# Designing a minibinder for a Dabb family protein

The target is a Dabb family protein from a Nitrospinota bacterium.

Target sequence: MIRHVVLFKLKEGFGPEHGKRLADALTALKGSTGGLMVECETGLDVVRGGNSYDLALNTVFRSVGDLEKYRVHPEHKKVLELIGELCSTRCAVDYEIKAG

Starting binder sequence: SFSEALRELMDEALAQGQFDEELLKDAGYTDEQVEAVTAAVREAAREGPLSESAYERVLELFEELGLTEGQAAALFMQI

Predicted starting complex, target first:
């Protein structure tokens, strides 16, 4: 299985309500992408440290192939537009995990 | 107009050869429009003294197509 983790920074001028809107849009992808996501969790940062990002997405897919199907899914593309509007920076990591 | 964050995203993405022209096709732009944007993006990705003017051409095409900041940024994301 594949764990897909993304961290986001909001642009200057956006705050907690914009982070909440993005988190909700990302969480909705679990239901709207045809069962590609095994797990989906979002979280707004609560530490607010010097190295903090604003929002995390943590997802699980059955395979790299399912992750690629997710990336081109029309609902995911809509959320990419929201990310591009709200976020200044993102980074991601994808790694293999055991089915538990 | 387009933000500095978009320009920084484009700089980072193009250094990695990253541009998702399929998003334009899926959005219903014509083959000619997609080809024009793709050519401008590839020109902007070239090393050399033309990179600033090539970025300006890309941004002008985005404005002509009516892309929002979010739509333009999405072309350069693999998330």
């Amino acid at each position: 299985m594949i764990r897909h983790v993304v961290l986001f920074k909001l642009k200057e001028g956006f705050g907690p309500e914009h982070g909440k809107r993005l988190a909700d849009a990302l969480t909705a992808l679990k239901g709207s992408t045809g069962g590609l996501m095994v797990e989906c969790e979002t979280g707004l940062d609560v530490v607010r440290g010097g190295n903090s990002y604003d929002l995390a997405l943590n997802t699980v897919f059955r395979s790299v192939g399912d992750l690629e199907k997710y990336r081109v899914h029309p609902e995911h593309k809509k959320v990419l537009e929201l990310i591009g509007e709200l976020c200044s920076t993102r980074c991601a990591v994808d790694y293999e995990i055991k089915a538990g | 107009s387009f933000s500095e964050a978009l320009r920084e995203l484009m700089d980072e993405a193009l250094a990695q050869g990253q541009f998702d022209e399929e998003l334009l096709k899926d959005a219903g732009y014509t083959d000619e429009q997609v080809e024009a944007v793709t050519a401008a993006v590839r020109e902007a990705a070239r090393e050399g003294p033309l990179s600033e003017s090539a970025y300006e051409r890309v941004l002008e095409l985005f404005e002509e197509l009516g892309l929002t900041e979010g739509q333009a940024a999405a072309l350069f994301m693999q998330i």

All structures and binding outcomes described here are computed rather than measured.

## The binder's first helix and C-terminal loop

What does E8R+Q78N do to the starting binder?

Prediction: Computed binding goes up sharply. In helix 1, E8 has no steady partner, whereas R8 grazes target S88. In the C-terminal loop, the shorter N78 rests against target R71, which Q78 only brushes. Either mutation could be responsible, and both carry forward into the new parent, the best design so far.

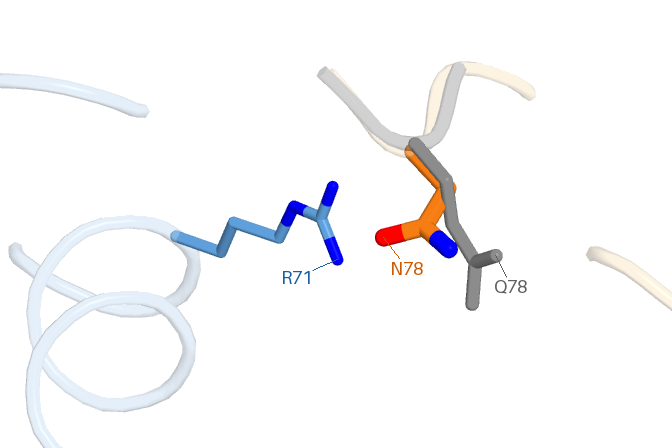
Q78N beside target R71, with the old side chain gray, the new one orange and target residues blue. Only one of the repeated predictions is pictured each time, with dashes for its possible hydrogen bonds; the description keeps to bonds found in a majority of the models.

How does E12W fare in helix 1?

Prediction: It ranks far worse than the parent. E12 forms a salt bridge with target R90, and the mutant has no reliable placement on the target. A bulky, neutral ring is probably a poor substitute for that negative charge.

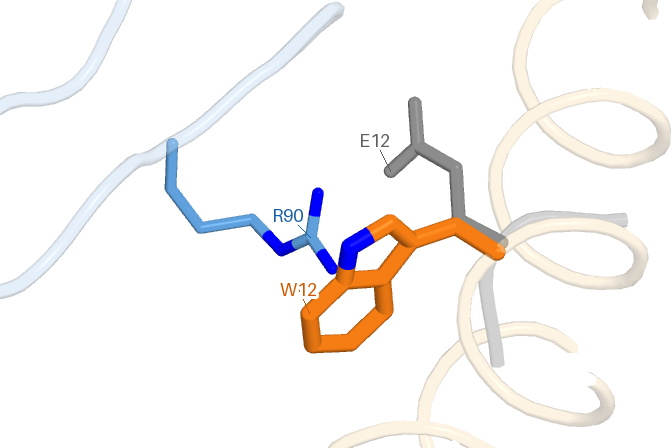
E12W overlaid on the parent's pose, near target R90.

## Helix 5 and the loop that follows

What if E69L puts a leucine in helix 5?

Prediction: Predicted binding is much weaker. The parent's E69 pairs with the charge of target K11, while the mutant's position is uncertain. Leucine offers neither charge nor side-chain hydrogen bonds, which may make it unsuitable at this polar spot.

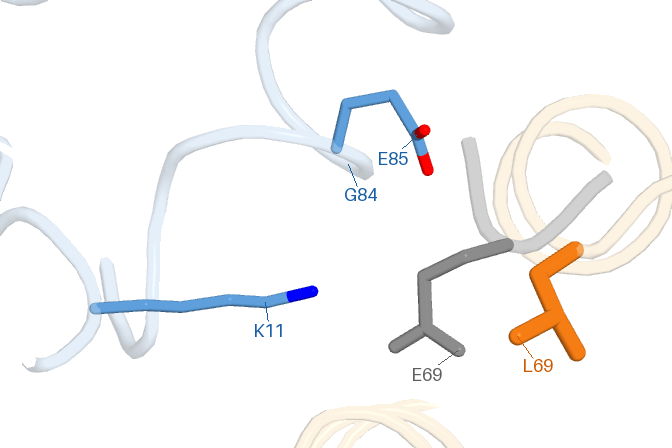
E69L on the parent's pose, with target K11, G84 and E85.

Where does S3N+N78W rank?

Prediction: It is far inferior by the score. Both are loop positions: S3 lightly touches target K11, and N78 lies against target R71. Tryptophan may be too large there, but with two mutations and no dependable mutant structure, the cause stays open.

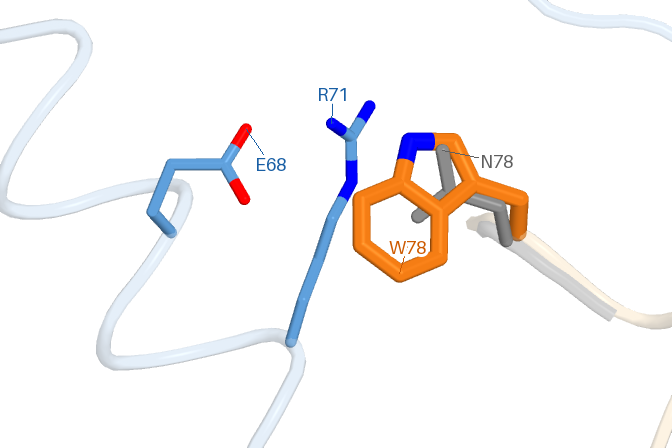
N78W with target E68 and R71.

What comes of R8Q+E69H?

Prediction: Computed binding goes down steeply. The mutant replaces the arginine that skims target S88 and the acid paired with target K11, and no clear binding mode emerges. Mostly neutral histidine may suit the lysine poorly, though R8Q could contribute.

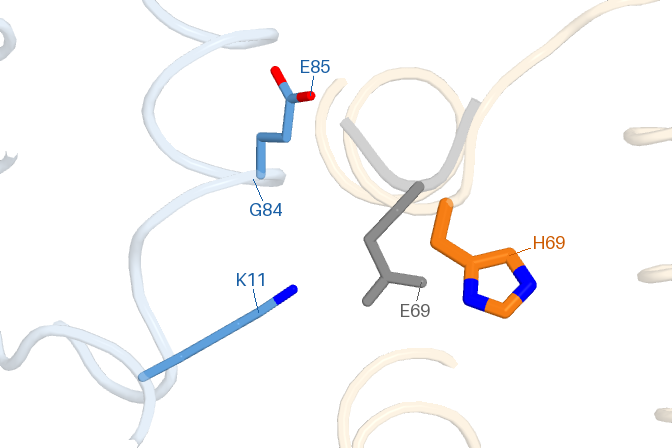
E69H among target K11, G84 and E85.

And E69D+A74R, both in helix 5?

Prediction: This is a much poorer predicted binder. Its placement is unresolved, but the parent suggests two explanations. Aspartate keeps the charge yet may fall short of target K11, and arginine may overfill the space where the small A74 meets target L80 and E81.

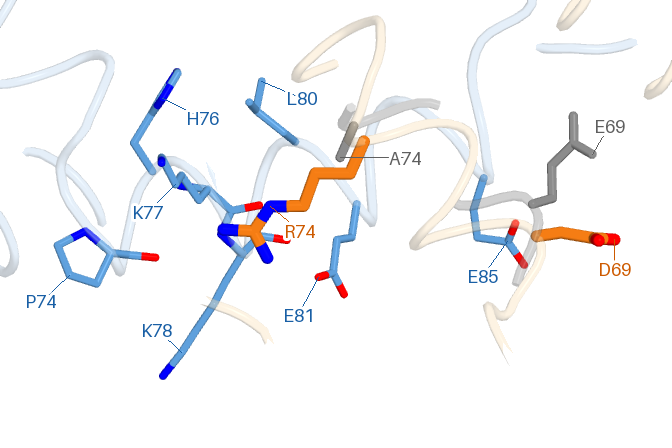
E69D+A74R overlaid on the parent's pose, with target residues including K77, L80, E81 and E85.

How does L9D+I79Y compare with the parent?

Prediction: It ranks far worse. In the parent, L9 of helix 1 just reaches target R90, while the terminal I79 nestles against target L80 and R90 and makes a backbone hydrogen bond to target H76. The mutant cannot be placed with confidence, perhaps because both sites prefer purely nonpolar side chains.

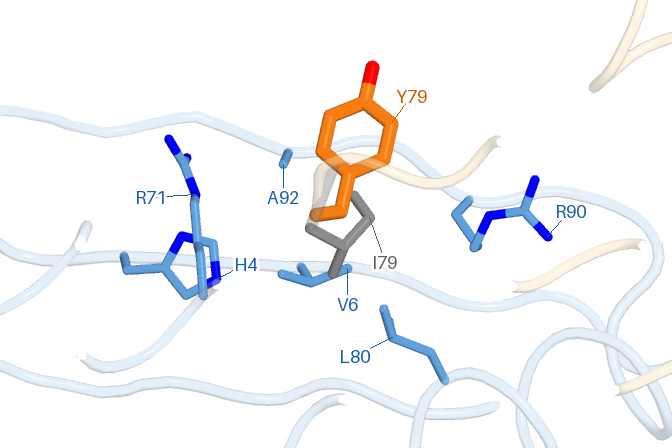
I79Y with target H4, V6, R71, L80, R90 and A92.

What should we expect from L9F+M77I?

Prediction: Predicted binding is stronger, and this mutant becomes the parent. F9 spreads across target C87, S88, T89 and R90, covering a strand that leucine scarcely touches. In the loop, I77 keeps methionine's hydrophobic contact with target L80 and I83 and adds a backbone hydrogen bond to target R90. Binder I79 gains contact with target A92, although binder D20 loses its salt bridge to target K77 and binder N78 leaves target R71. This mutant alone cannot tell us which mutation helps.

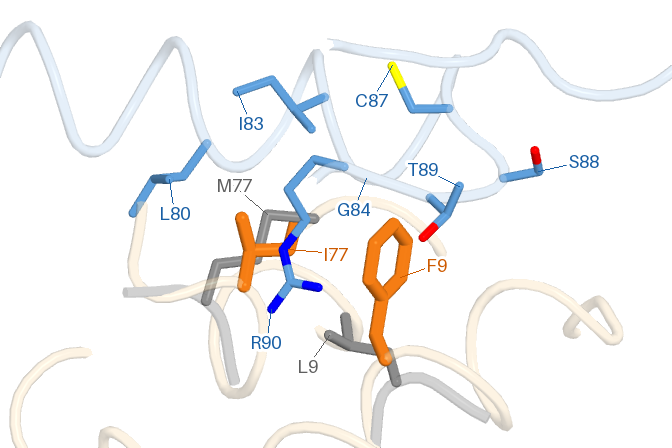
L9F+M77I with target L80, I83, G84 and C87 through R90.

What happens with F9Q+I77S at the same positions?

Prediction: The mutant is far inferior by the score. Polar side chains replace the ring on the target's strand and the isoleucine against target L80 and I83. No convincing complex results, plausibly because so much hydrophobic packing is removed.

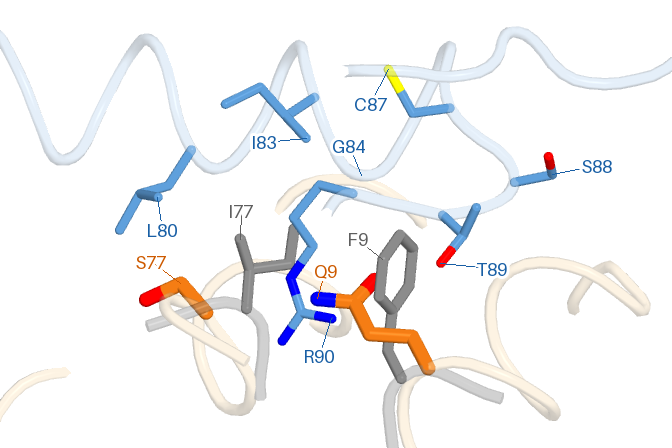
F9Q+I77S on the parent's pose, with target L80, I83, G84 and C87 through R90.

## Along the target's helix and neighboring strand

Which way does D26G+A74F move the ranking?

Prediction: It ranks much worse. D26, in helix 2, forms a salt bridge with target K77, and A74 sits against target L80 and E81. The mutant's arrangement is uncertain; glycine removes the charge and may loosen the helix, while phenylalanine may crowd the target.

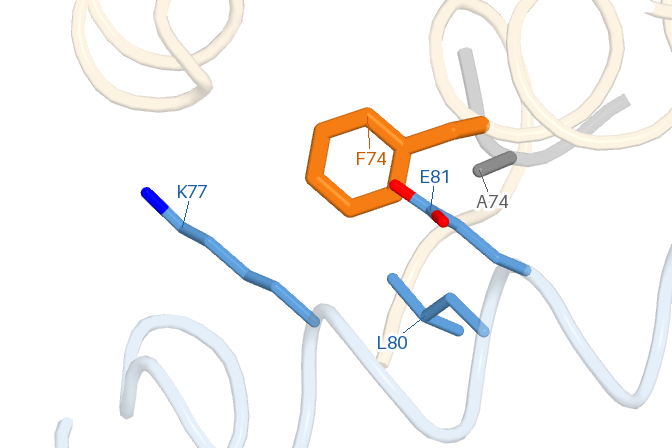
A74F overlaid on the parent's pose, with target K77, L80 and E81.

What about D26N+F76L?

Prediction: Computed binding goes far down. Asparagine cannot keep D26's salt bridge to target K77, and the mutant lacks a trustworthy pose. F76, in helix 5, makes a backbone hydrogen bond to target R90 that leucine could in principle retain, so the contacts do not explain any effect of F76L.

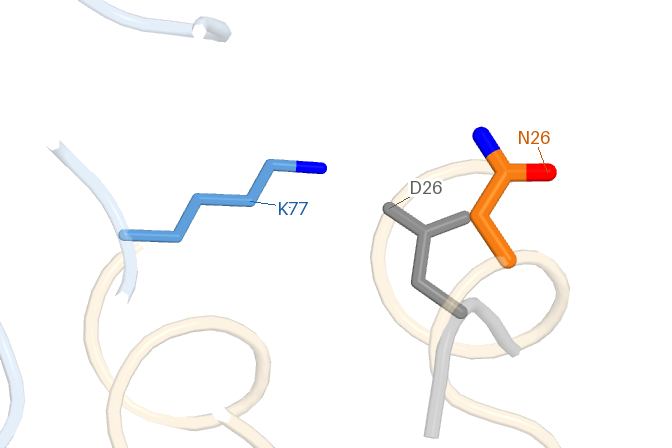
D26N on the parent's pose, beside target K77.

How does the binder respond to L23N+G70A?

Prediction: It becomes a far poorer predicted binder. In the parent, L23 of helix 2 leans on target K77, and G70 of helix 5 makes a backbone hydrogen bond to target E85. The mutant has no settled position. Asparagine may lose the nonpolar packing, or alanine's methyl may block a close approach.

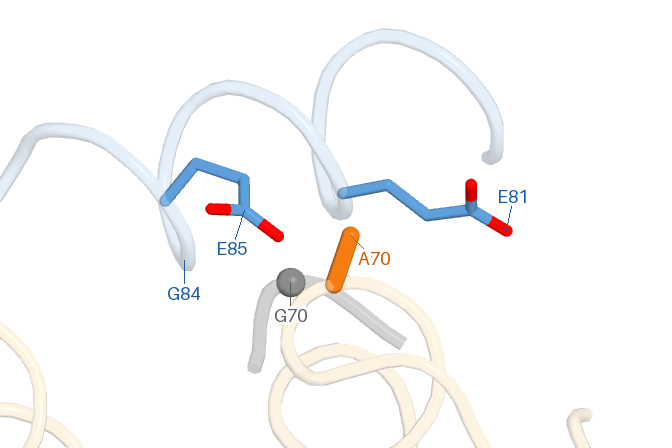
G70A overlaid on the parent's pose, with target E81, G84 and E85.

What if F9L alone restores the original leucine?

Prediction: Predicted binding is far weaker. Without the ring across target C87 through R90, the complex is no longer confidently modelled. This suggests that F9 underlies the gain from L9F+M77I. Context seems to matter, however, since leucine is tolerated in the earlier designs with M77.

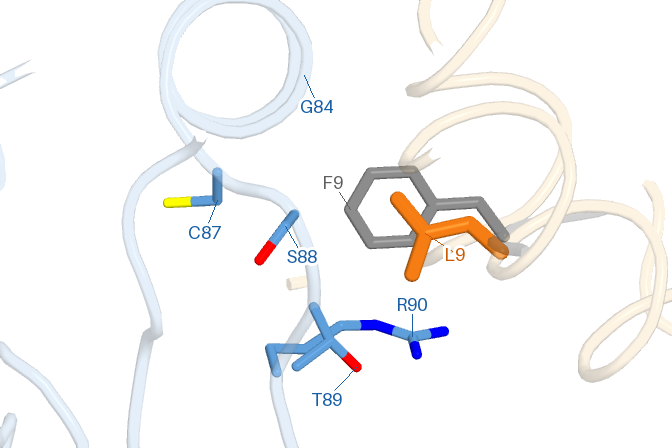
F9L on the parent's pose, with target G84 and C87 through R90.

What does A27W do in helix 2?

Prediction: The mutant is superior by the score and becomes the parent. A27 has no consistent target contact, but tryptophan reaches target E81, lying against it and forming a hydrogen bond. The indole's broad face and NH donor plausibly suit this glutamate. The salt bridge from binder D20 to target K77 also returns.

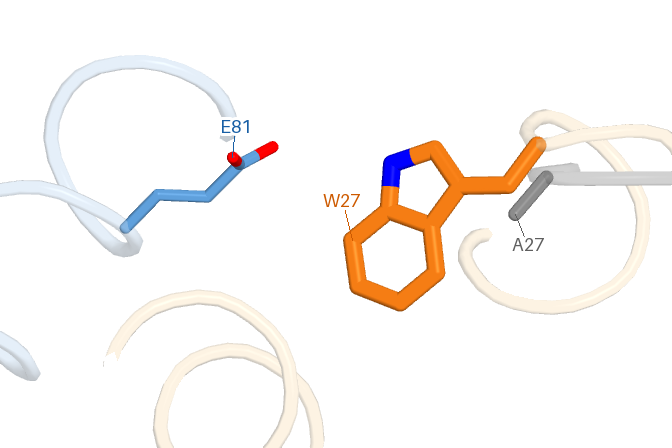
A27W beside target E81.

Does Q16R+G48R change the ranking?

Prediction: It ranks about the same, so the parent stays. Neither Q16 in helix 1 nor G48 in a loop steadily engages the target, and R48 does not either. R16 brings a like charge near target R90, with no evident net cost.

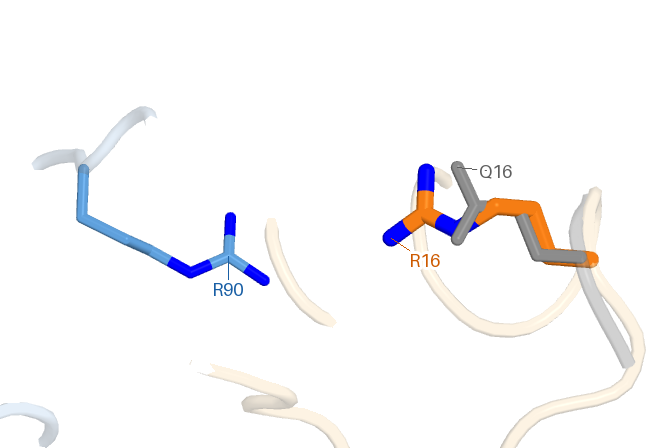
Q16R near target R90.

## Around target G84 and S88

What is the effect of A73F in helix 5?

Prediction: Computed binding goes down a long way. A73 sits against target G84, and F73 additionally reaches target K11 and S88. Binder Q18 gains a hydrogen bond to target R90, but binder A5 loses contact with target S88, and the salt bridges from binder E12 and D20 to target R90 and K77 break. The ring probably wedges the partners out of alignment.

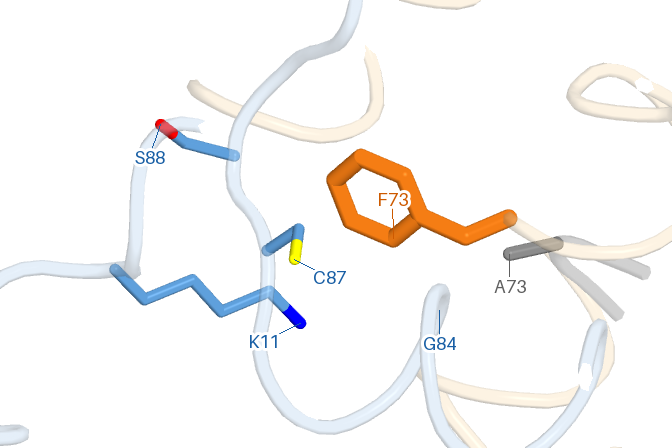
A73F with target K11, G84, C87 and S88.

How does A5S+E69Q perform?

Prediction: Predicted binding is essentially unchanged, and the parent is kept. In helix 1, S5 touches target S88 as alanine does. Q69 gives up the salt bridge to target K11 but hydrogen-bonds to the backbone of target G84 and rests on target E85, while binder S3 gains a hydrogen bond to target K11. These polar contacts may compensate, so the charge at position 69 appears replaceable.

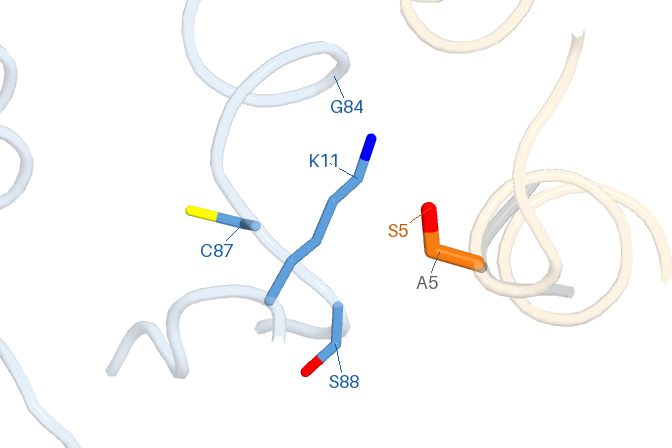
A5S with target K11, G84, C87 and S88.

## The whole interface

The best design carries E8R+L9F+A27W+M77I+Q78N. It ranks far better than the start, and its interface is confidently predicted.

Final sequence: SFSEALRRFMDEALAQGQFDEELLKDWGYTDEQVEAVTAAVREAAREGPLSESAYERVLELFEELGLTEGQAAALFINI

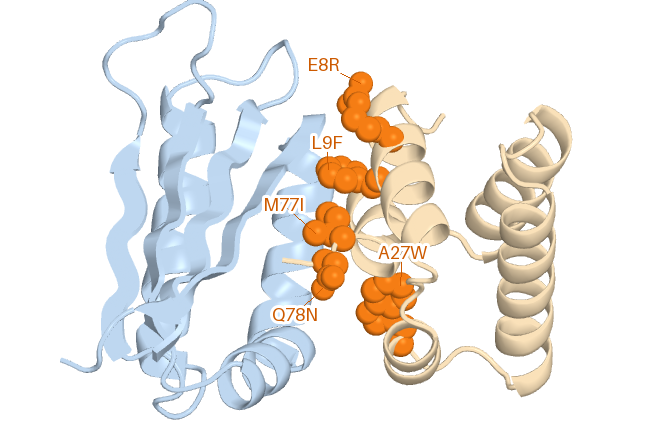
The final complex, with the target pale blue, the binder pale orange and side chains that differ from the start as orange spheres.

The predictions favor a hydrophobic center: an aromatic ring at binder position 9 over target T89 and R90, a nonpolar residue at 77 against target L80 and I83, and isoleucine at 79 against target V6 and R90. Tryptophan at 27 extends the interface to target E81. Binder R8 and N78 are favored as a pair, with R8 ultimately hydrogen-bonding to the backbone of target S88.

Around this center, the favored design meets the target's basic residues with acids: binder E12 for target R90, and binder D20, alongside the packing of L23, for target K77. Binder position 69, near target K11, suits glutamate, or glutamine when accompanied by A5S.

The predictions disfavor bulk at binder position 73 and probably at 70 and 74, though those two change only in double mutants. The same caveat applies to replacing binder D26 or putting polar residues at 9, 23 and 77. Large side chains appear to help where they span a gap and to hurt where the helices already sit close.